# A minibinder against bacterial shikimate dehydrogenase

Target, shikimate dehydrogenase (NADP⁺): MDKFGLIGRNISYSFSKAYFSKKFEQENINATYDNFDIDSIEHFKAIIKTTKHLKGLNVTIPYKESIMPYLDSIDKKAKKIGAVNTIKITKKGKLKGYNTDCYGFKKSLAPLLEDHHKRALILGTGGASKAIAYALKKSHIDVNFVSRTASKKGHFTYTGLTKELVEDHQIIVNCTPLGTFPNVDDAPNIPYQGITSAHILYDLVYNPKETAFLNFGKKKGAKTINGLKMLKLQADKAWRIWNK

Starting binder, 93 residues: MASKKSELIAKELLKELYKLQDAFLEYKKSKKKGSSKTPEDKKEFKKQFKKFKKKLKKFMDSGNYSLFDDEELFYIFSFFDYYYNGRGIISLS

Co-folded model of the target and the binder:
Amino acid sequence: MDKFGLIGRNISYSFSKAYFSKKFEQENINATYDNFDIDSIEHFKAIIKTTKHLKGLNVTIPYKESIMPYLDSIDKKAKKIGAVNTIKITKKGKLKGYNTDCYGFKKSLAPLLEDHHKRALILGTGGASKAIAYALKKSHIDVNFVSRTASKKGHFTYTGLTKELVEDHQIIVNCTPLGTFPNVDDAPNIPYQGITSAHILYDLVYNPKETAFLNFGKKKGAKTINGLKMLKLQADKAWRIWNK
Amino acid sequence: MASKKSELIAKELLKELYKLQDAFLEYKKSKKKGSSKTPEDKKEFKKQFKKFKKKLKKFMDSGNYSLFDDEELFYIFSFFDYYYNGRGIISLS
């Protein structure tokens, strides 16, 4: 029986466990997907040593970066991103790292993109933000981050954002936990009056399905998308990687 | 082939989860009211939630993950991730 799993800290349930467990049931795949909840990254080696028939792993917070020194090789995209969310374990026991968040984000965004989408704002620095920035840049979209403190090059501050800056950045990606259940009335503090029907608002939150952030955009005629499609696509890509 | 009975059980488990969600939100609001929300009240809620989590996990792990659509799965797992881990779900790969 092939074994797969998610490595993280404080992970009693996960989207990935549910998604792959449902997939294995529906497709009659003789495999399991389990959560490996570890207090520190140094316990990773024990998982590899003691888990028989382990074929692949996903990696989540806080280990996406600290896992990298433990790997035998890292895919070029994942190395450029600086984070690994997927590990293939070869028949010879070699560990190769990948990042499927980039694929998931790019693939989910692509049907919404139009030629006028030249600039993007990324709100926050969550675990997927590096992969999202990489994906946007590879799609020839200029990326600026928003932070609360005095900005460095390529950063704006929330207090320094103007209606005009929002108008000029027609892709806005929420990488903060603002608006996630149960604080459903929370949203990033940006000039929403700058949002138009030319905008895409992308929220990595997926519960609720329509966050306050997305609702503000919808009222302005913007296209909106939550994080569910990205989560499904990154999982599907990981599956393909494990079965090469 | 017991799929109809299992489907009814899945629906009842979701109803129970929605009730626990409402109780949790009400518990949070009533913390503003002071001493009527004691460590014992919190302990009782944690007991009920732990019992429900065990029941749901046992049901799903018995080959019943496919009885939930993707939206239902999001809801289930985002709620548990918040309750136990205190974090958003945006960092999941």
């Amino acid at each position: 029986m092939d074994k797969f799993g998610l490595i993280g800290r404080n992970i009693s349930y996960s989207f990935s466990k549910a998604y792959f467990s449902k997939k294995f049931e529906q497709e009659n795949i003789n495999a399991t997907y389990d959560n490996f909840d570890i207090d520190s990254i140094e316990h990773f080696k024990a998982i590899i040593k003691t888990t028989k028939h382990l074929k692949g792993l996903n990696v989540t917070i806080p280990y996406k970066e600290s896992i990298m020194p433990y790997l035998d090789s890292i895919d070029k995209k994942a190395k450029k991103i600086g984070a690994v969310n997927t590990i293939k374990i070869t028949k010879k026991g070699k560990l190769k790292g990948y990042n499927t968040d980039c694929y998931g984000f790019k693939k989910s965004l692509a049907p919404l993109l139009e030629d006028h989408h030249k600039r993007a704002l990324i709100l926050g620095t969550g675990g997927a933000s590096k992969a999202i920035a990489y994906a946007l840049k590879k799609s020839h979209i200029d990326v600026n981050f928003v932070s609360r403190t005095a900005s460095k090059k390529g950063h704006f501050t929330y207090t320094g954002l103007t209606k005009e800056l929002v108008e000029d950045h027609q892709i806005i990606v929420n990488c903060t936990p603002l608006g996630t259940f149960p604080n459903v009335d929370d949203a990033p503090n940006i000039p929403y009056q700058g949002i138009t029907s030319a905008h895409i608002l992308y929220d990595l939150v997926y519960n609720p399905k329509e966050t306050a952030f997305l609702n503000f955009g919808k009222k302005k005629g913007a296209k909106t998308i939550n994080g569910l499609k990205m989560l499904k696509l990154q999982a599907d890509k990981a599956w393909r990687i494990w079965n090469k | 082939m017991a799929s109809k009975k299992s489907e009814l059980i899945a629906k009842e488990l979701l109803k129970e989860l929605y009730k626990l969600q409402d109780a949790f939100l009400e518990y949070k609001k009533s913390k503003k009211k002071g001493s009527s929300k004691t460590p014992e009240d919190k302990k009782e809620f944690k007991k009920q939630f732990k019992k429900f989590k065990k029941k749901l996990k046992k049901f799903m792990d018995s080959g019943n993950y496919s009885l939930f659509d993707d939206e239902e799965l999001f809801y289930i797992f985002s709620f548990f991730d918040y309750y136990y881990n205190g974090r958003g779900i945006i960092s999941l790969s």

The target site combined a helical face bearing Ala18, Lys22 and Glu25, the aromatic residues Tyr13 and Phe15, and loops bearing Phe181, Pro182, Tyr206 and Asn207. All structures and binding effects described here were computed, and only experiments could confirm them. Every swap was made in the binder, starting from the best design so far.

## The tail and the helical contacts

Trial 1 was p.Asn85Gln/p.Leu92Met. Binder Asn85 had hydrogen-bonded to the backbone of target Asn10, while Leu92 only grazed the target. Predicted affinity was essentially unchanged, and the starting design was kept. Gln85 preserved the bond, as a similar amide could, and Met92 lay against target Leu231, its backbone bonding to target Lys64.

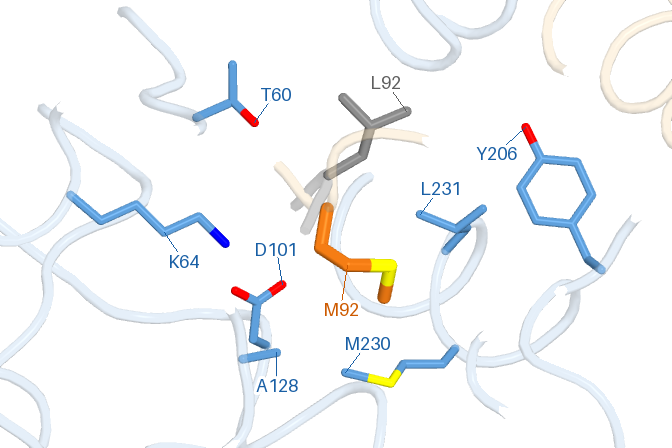
The p.Leu92Met swap near target Lys64 and Leu231, with the old side chain gray, the new one orange and target residues blue. In every panel, a dashed line is a polar contact in that particular model; a bond that most other predictions lack is treated as absent in the text.

In trial 2, p.Leu25Trp/p.Lys53Phe replaced a leucine resting on target Phe181 and Pro182 and a lysine touching target Tyr13. The calculation showed no clear preference, so neither swap was retained. The larger Trp25 also reached target Val184, but Phe53 made no lasting contact. Gain and loss may have cancelled.

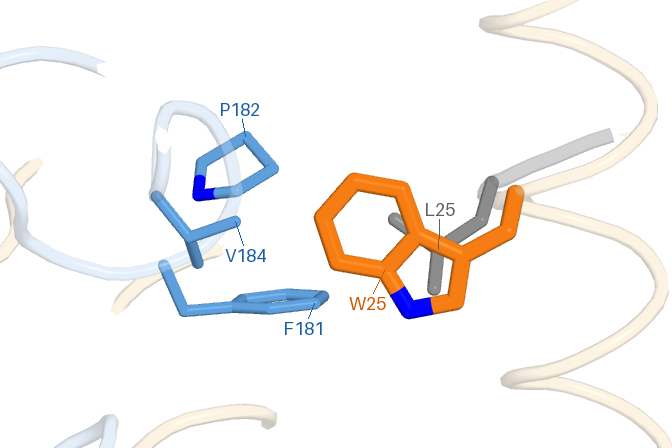
The p.Leu25Trp swap beside target Phe181, Pro182 and Val184, with the old binder overlaid on the new pose.

Trial 3 tested p.Asp70Glu/p.Ser78Arg. Binder Asp70 had formed salt bridges with target Lys22 and Lys232, and Ser78 had hydrogen-bonded to target Asn207. Predicted affinity decreased, and the pair was dropped. Glu70 bridged only to Lys232, while Arg78 bonded to target Thr180 and Phe181 instead of Asn207. The shorter originals perhaps placed their polar groups better.

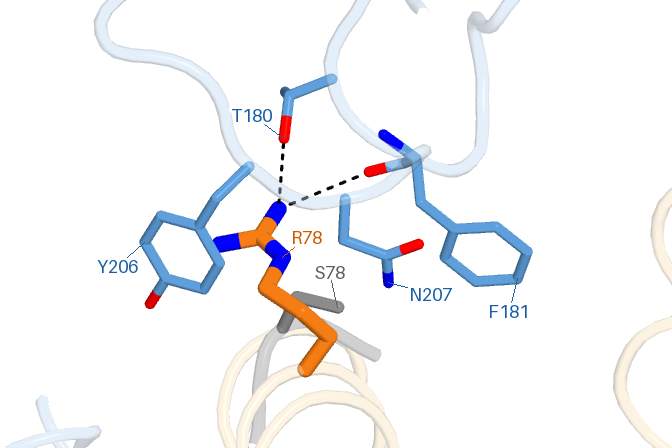
The p.Ser78Arg swap among target Thr180, Phe181, Tyr206 and Asn207.

Trial 4, p.Ser78Ala/p.Ser93Thr, revisited that serine and changed the terminal one, whose backbone had bonded to target Ser16 and Gln234. The variant scored about level and was set aside. Ala78 still sat against target Tyr206 and Asn207, suggesting that the hydroxyl was dispensable. Thr93 shifted to target Lys64, Asp101 and Met230.

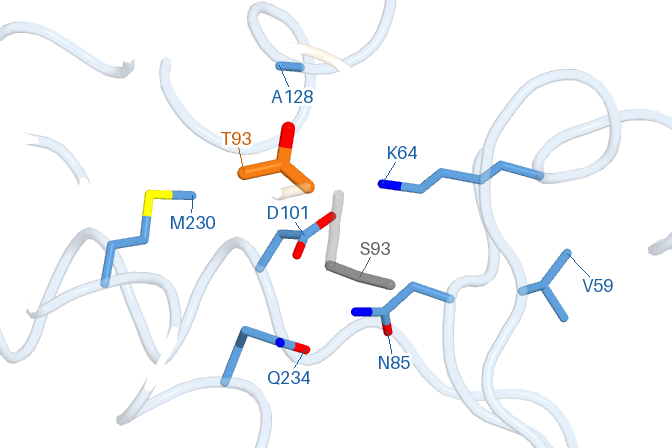
The p.Ser93Thr swap near target Lys64, Asp101 and Met230.

Trial 5 introduced p.Phe24Leu/p.Phe74Ala. In the first helix, binder Phe24 had lacked a steady contact; in the third, Phe74 had lain against target Phe15, Tyr206, Leu228 and Lys232. Predicted affinity increased, making this the best design so far. Leu24 reached target Phe181, Ala74 retained Phe15 and Tyr206, and binder Asp70 and Phe77 gained target Tyr19 and Phe15, respectively. Removing bulk may have let the helices settle, although neither swap was tested alone.

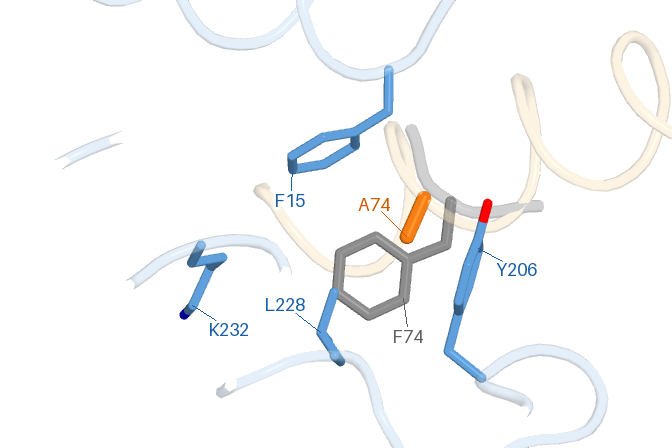
The p.Phe74Ala swap facing target Phe15, Tyr206, Leu228 and Lys232.

## The connecting loop and its surroundings

Trial 6 combined p.Gln21Phe/p.Asn64Arg. Binder Gln21 had touched target Phe181, and Asn64 had made a backbone hydrogen bond with target Glu25. This variant was inferior by the score and was discarded. Phe21 still met Phe181, but Arg64 lost Glu25, and binder Leu25 left target Phe181 and Pro182. New hydrogen bonds elsewhere apparently did not compensate.

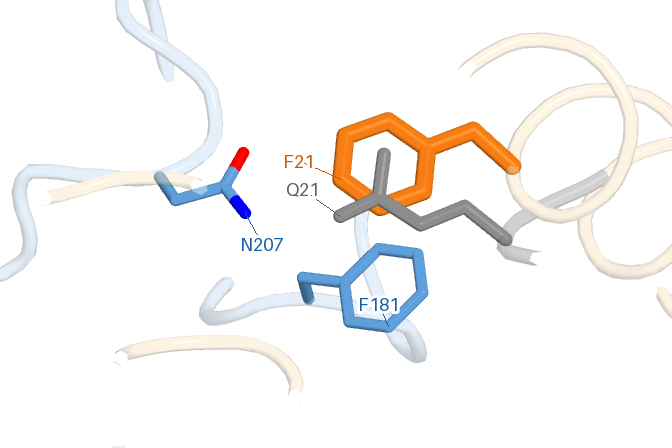
The p.Gln21Phe swap near target Phe181 and Asn207.

In trial 7, p.Tyr65Arg/p.Tyr84Trp replaced two tyrosines. Binder Tyr65 had stretched across target Ala18, Ser21, Lys22 and Glu25, and Tyr84 had rested on target Ser12. The calculation strongly disfavored the pair, which was not kept. Arg65 formed a salt bridge with Glu25 but left Ala18, while binder Asn64 and Ser66 lost their bonds to Glu25. Trp84 only brushed Ser12. Charge pairing seemed a poor substitute for a flat ring on this helical face.

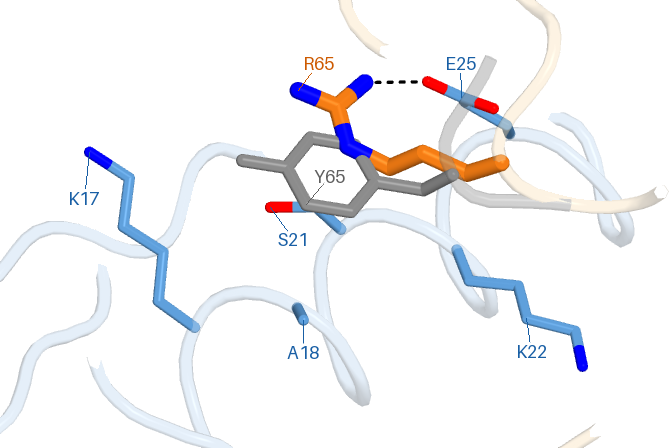
The p.Tyr65Arg swap against target Ala18, Ser21, Lys22 and Glu25.

Trial 8 was p.Asn64Asp/p.Phe80Ile, altering the binder asparagine bonded to target Glu25 and a ring lying on target Tyr13. The result was a poorer predicted binder and went no further. Ile80 kept Tyr13, but Asp64 lost Glu25, and binder Leu25 again lost its contacts. Since arginine had also lost that bond, asparagine may have supported the loop's shape, though both trials included a second swap.

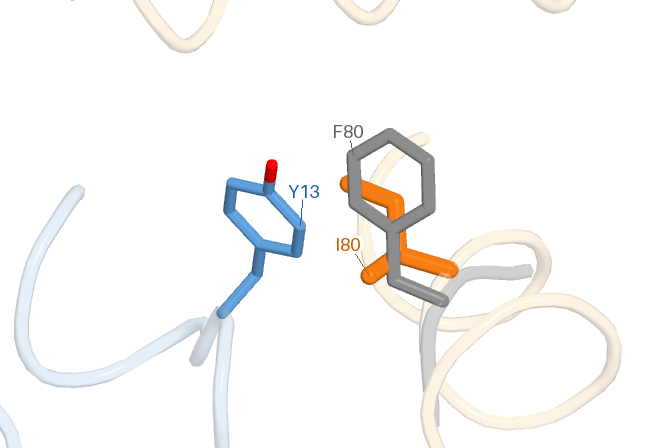
The p.Phe80Ile swap beside target Tyr13.

Trial 9, p.Tyr65Pro/p.Glu71Arg, replaced the loop tyrosine and a binder glutamate that had formed a salt bridge with target Lys209. Predicted affinity decreased sharply, and the variant was rejected. No reliable pose emerged, so new contacts could not be assigned. Proline lacks both the aromatic ring and a backbone NH, and arginine would face a like charge; either could have contributed.

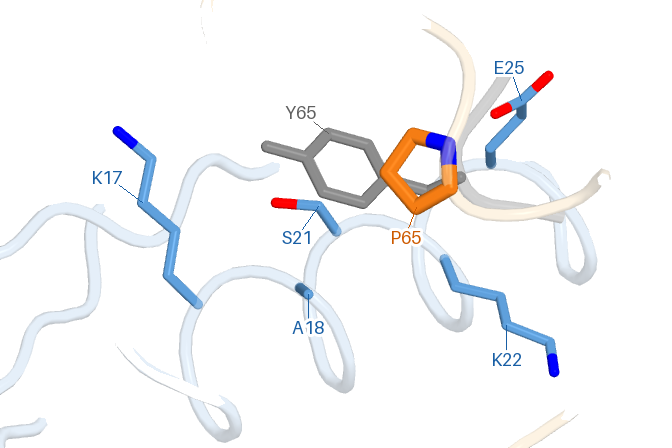
The p.Tyr65Pro swap with target Ala18, Ser21, Lys22 and Glu25.

Trial 10 made the lone swap p.Tyr65Phe, removing the hydroxyl from the ring covering target Ala18, Ser21, Lys22 and Glu25. It was disfavored by the calculation, so tyrosine stayed. Phe65 kept the same contacts, including the backbone bond to Glu25. The hydroxyl therefore seemed to matter, for reasons the contacts did not reveal.

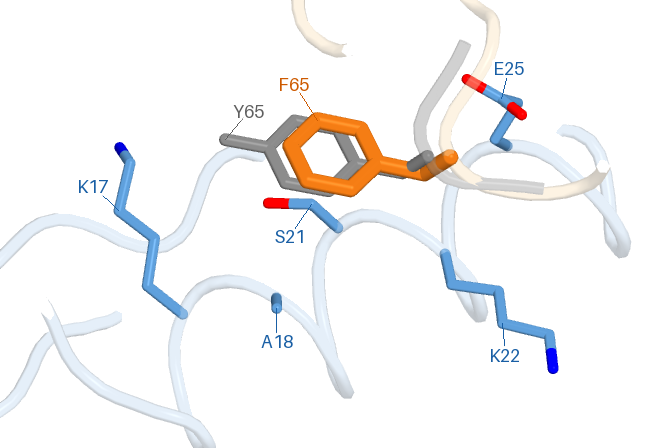
The p.Tyr65Phe swap over target Ala18, Ser21, Lys22 and Glu25.

Trial 11 tested p.Lys53Arg/p.Asn85Arg. In the best design so far, binder Lys53 had bonded to target Ser12 and touched Tyr13, while binder Asn85 skimmed target Asn10. Predicted affinity hardly moved, and the swaps were not adopted. Arg53 only grazed Ser12, whereas Arg85 settled against Asn10, possibly an even exchange.

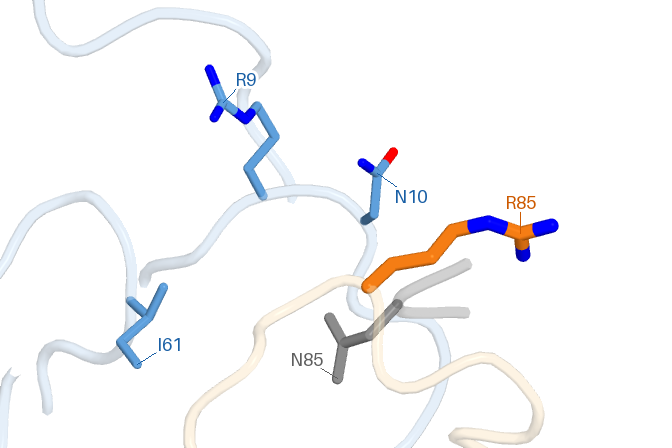
The p.Asn85Arg swap near target Arg9, Asn10 and Ile61.

Trial 12 paired p.Tyr65Ile/p.Phe77Tyr, changing the loop tyrosine again and a binder ring that had contacted target Tyr13, Ser14, Phe15 and Ala18. The pair was inferior by the score and was abandoned. Tyr77 retained those partners, but Ile65 and binder Asn64 both lost target Glu25. A shorter, branched side chain probably could not span the surface that tyrosine had covered.

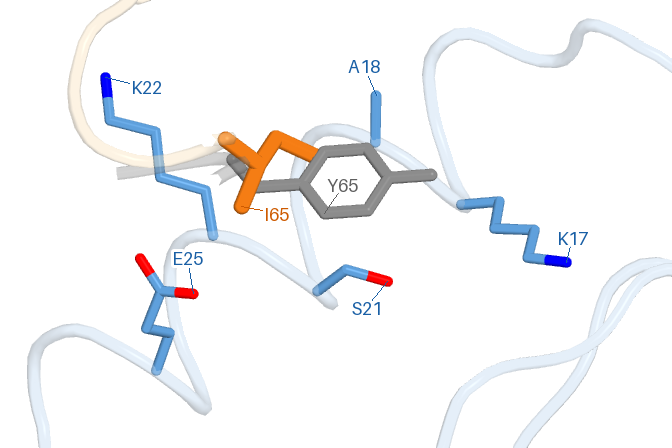
The p.Tyr65Ile swap alongside target Ala18, Ser21, Lys22 and Glu25.

## The tail and the edges of the site

In trial 13, p.Ile89Ala trimmed a tail residue that had no persistent contact in the best design so far. The variant was a better predicted binder and was carried forward. Ala89 nestled against target Tyr206 and Asn207, and its backbone bonded to target Thr180 and to the backbone of Tyr206. Binder Ile90 gained target Cys175 and Thr176. The small methyl group likely let the main chain approach closely enough to pair.

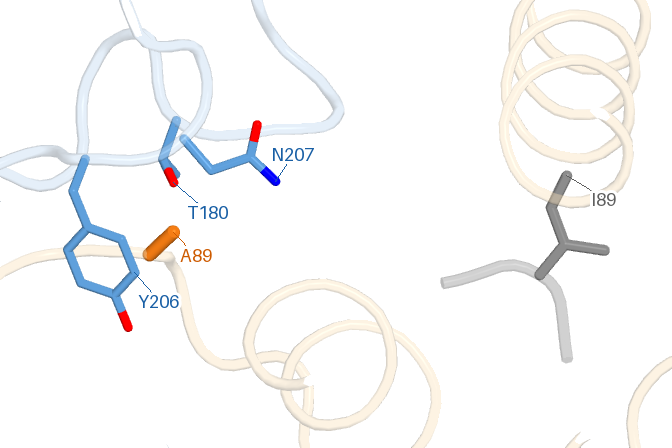
The p.Ile89Ala swap near target Thr180, Tyr206 and Asn207, with the old binder overlaid on the new pose.

Trial 14 tested p.Ser93Thr alone, at a serine that by then bonded to target Asn85. The calculation rated it about equal, and serine remained. Thr93 kept that bond, added one to target Asp101 and touched target Asn58 and Gln234, while binder Ile90 lost target Val205. The terminus appeared to tolerate either small hydroxyl side chain.

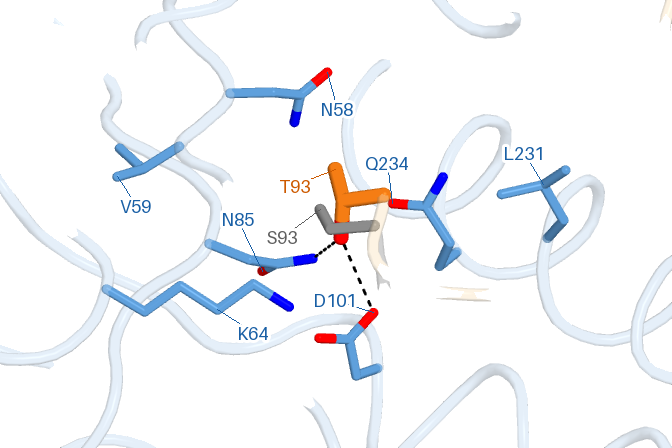
The p.Ser93Thr swap among target Asn58, Asn85, Asp101 and Gln234.

Trial 15 was p.Met60Val/p.Tyr75Glu. Binder Met60 and Tyr75 had made only glancing contact with target Glu25 and Asn207, respectively. Predicted affinity increased, and both swaps were kept. The new residues remained peripheral, with Glu75 also brushing target Lys209; binder Leu24 gained target Pro182, and Tyr82 lost target Phe181. Attraction to Lys209 may have helped, but no salt bridge appeared, and the contacts did not clearly explain the gain.

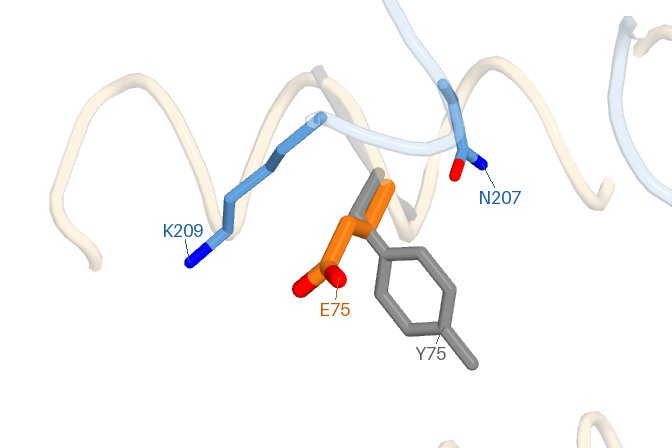
The p.Tyr75Glu swap near target Asn207 and Lys209.

## The interface as a whole

The best design overall carried p.Phe24Leu/p.Met60Val/p.Phe74Ala/p.Tyr75Glu/p.Ile89Ala. It was a far better predicted binder than the starting design, with a confidently modelled interface.

Final binder: MASKKSELIAKELLKELYKLQDALLEYKKSKKKGSSKTPEDKKEFKKQFKKFKKKLKKFVDSGNYSLFDDEELAEIFSFFDYYYNGRGAISLS

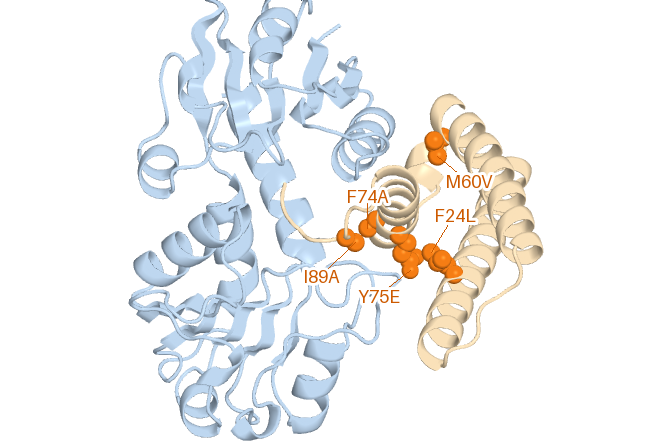
The final complex, with the target pale blue, the binder pale orange and side chains that differ from the start as orange spheres.

The predictions favored tyrosine at binder position 65, lying along the target helix, with Asn64 and Ser66 bonding to target Glu25. They favored acidic residues at binder positions 70 and 71, facing target Lys22, Lys232 and Lys209. Binder Leu24 and Leu25 supplied nonpolar cover for target Phe181 and Pro182, as Phe77 and Phe80 did for target Tyr13.

Near target Tyr206, the calculations favored small side chains: alanine at binder position 89, serine or alanine at 78, and alanine at 74, the last supported only by a paired swap. Binder positions 53, 85 and 93 appeared tolerant. The predictions argued against replacing binder Tyr65, even with phenylalanine, and, less certainly, against charge at 64, a positive residue at 71 or a long side chain at 78.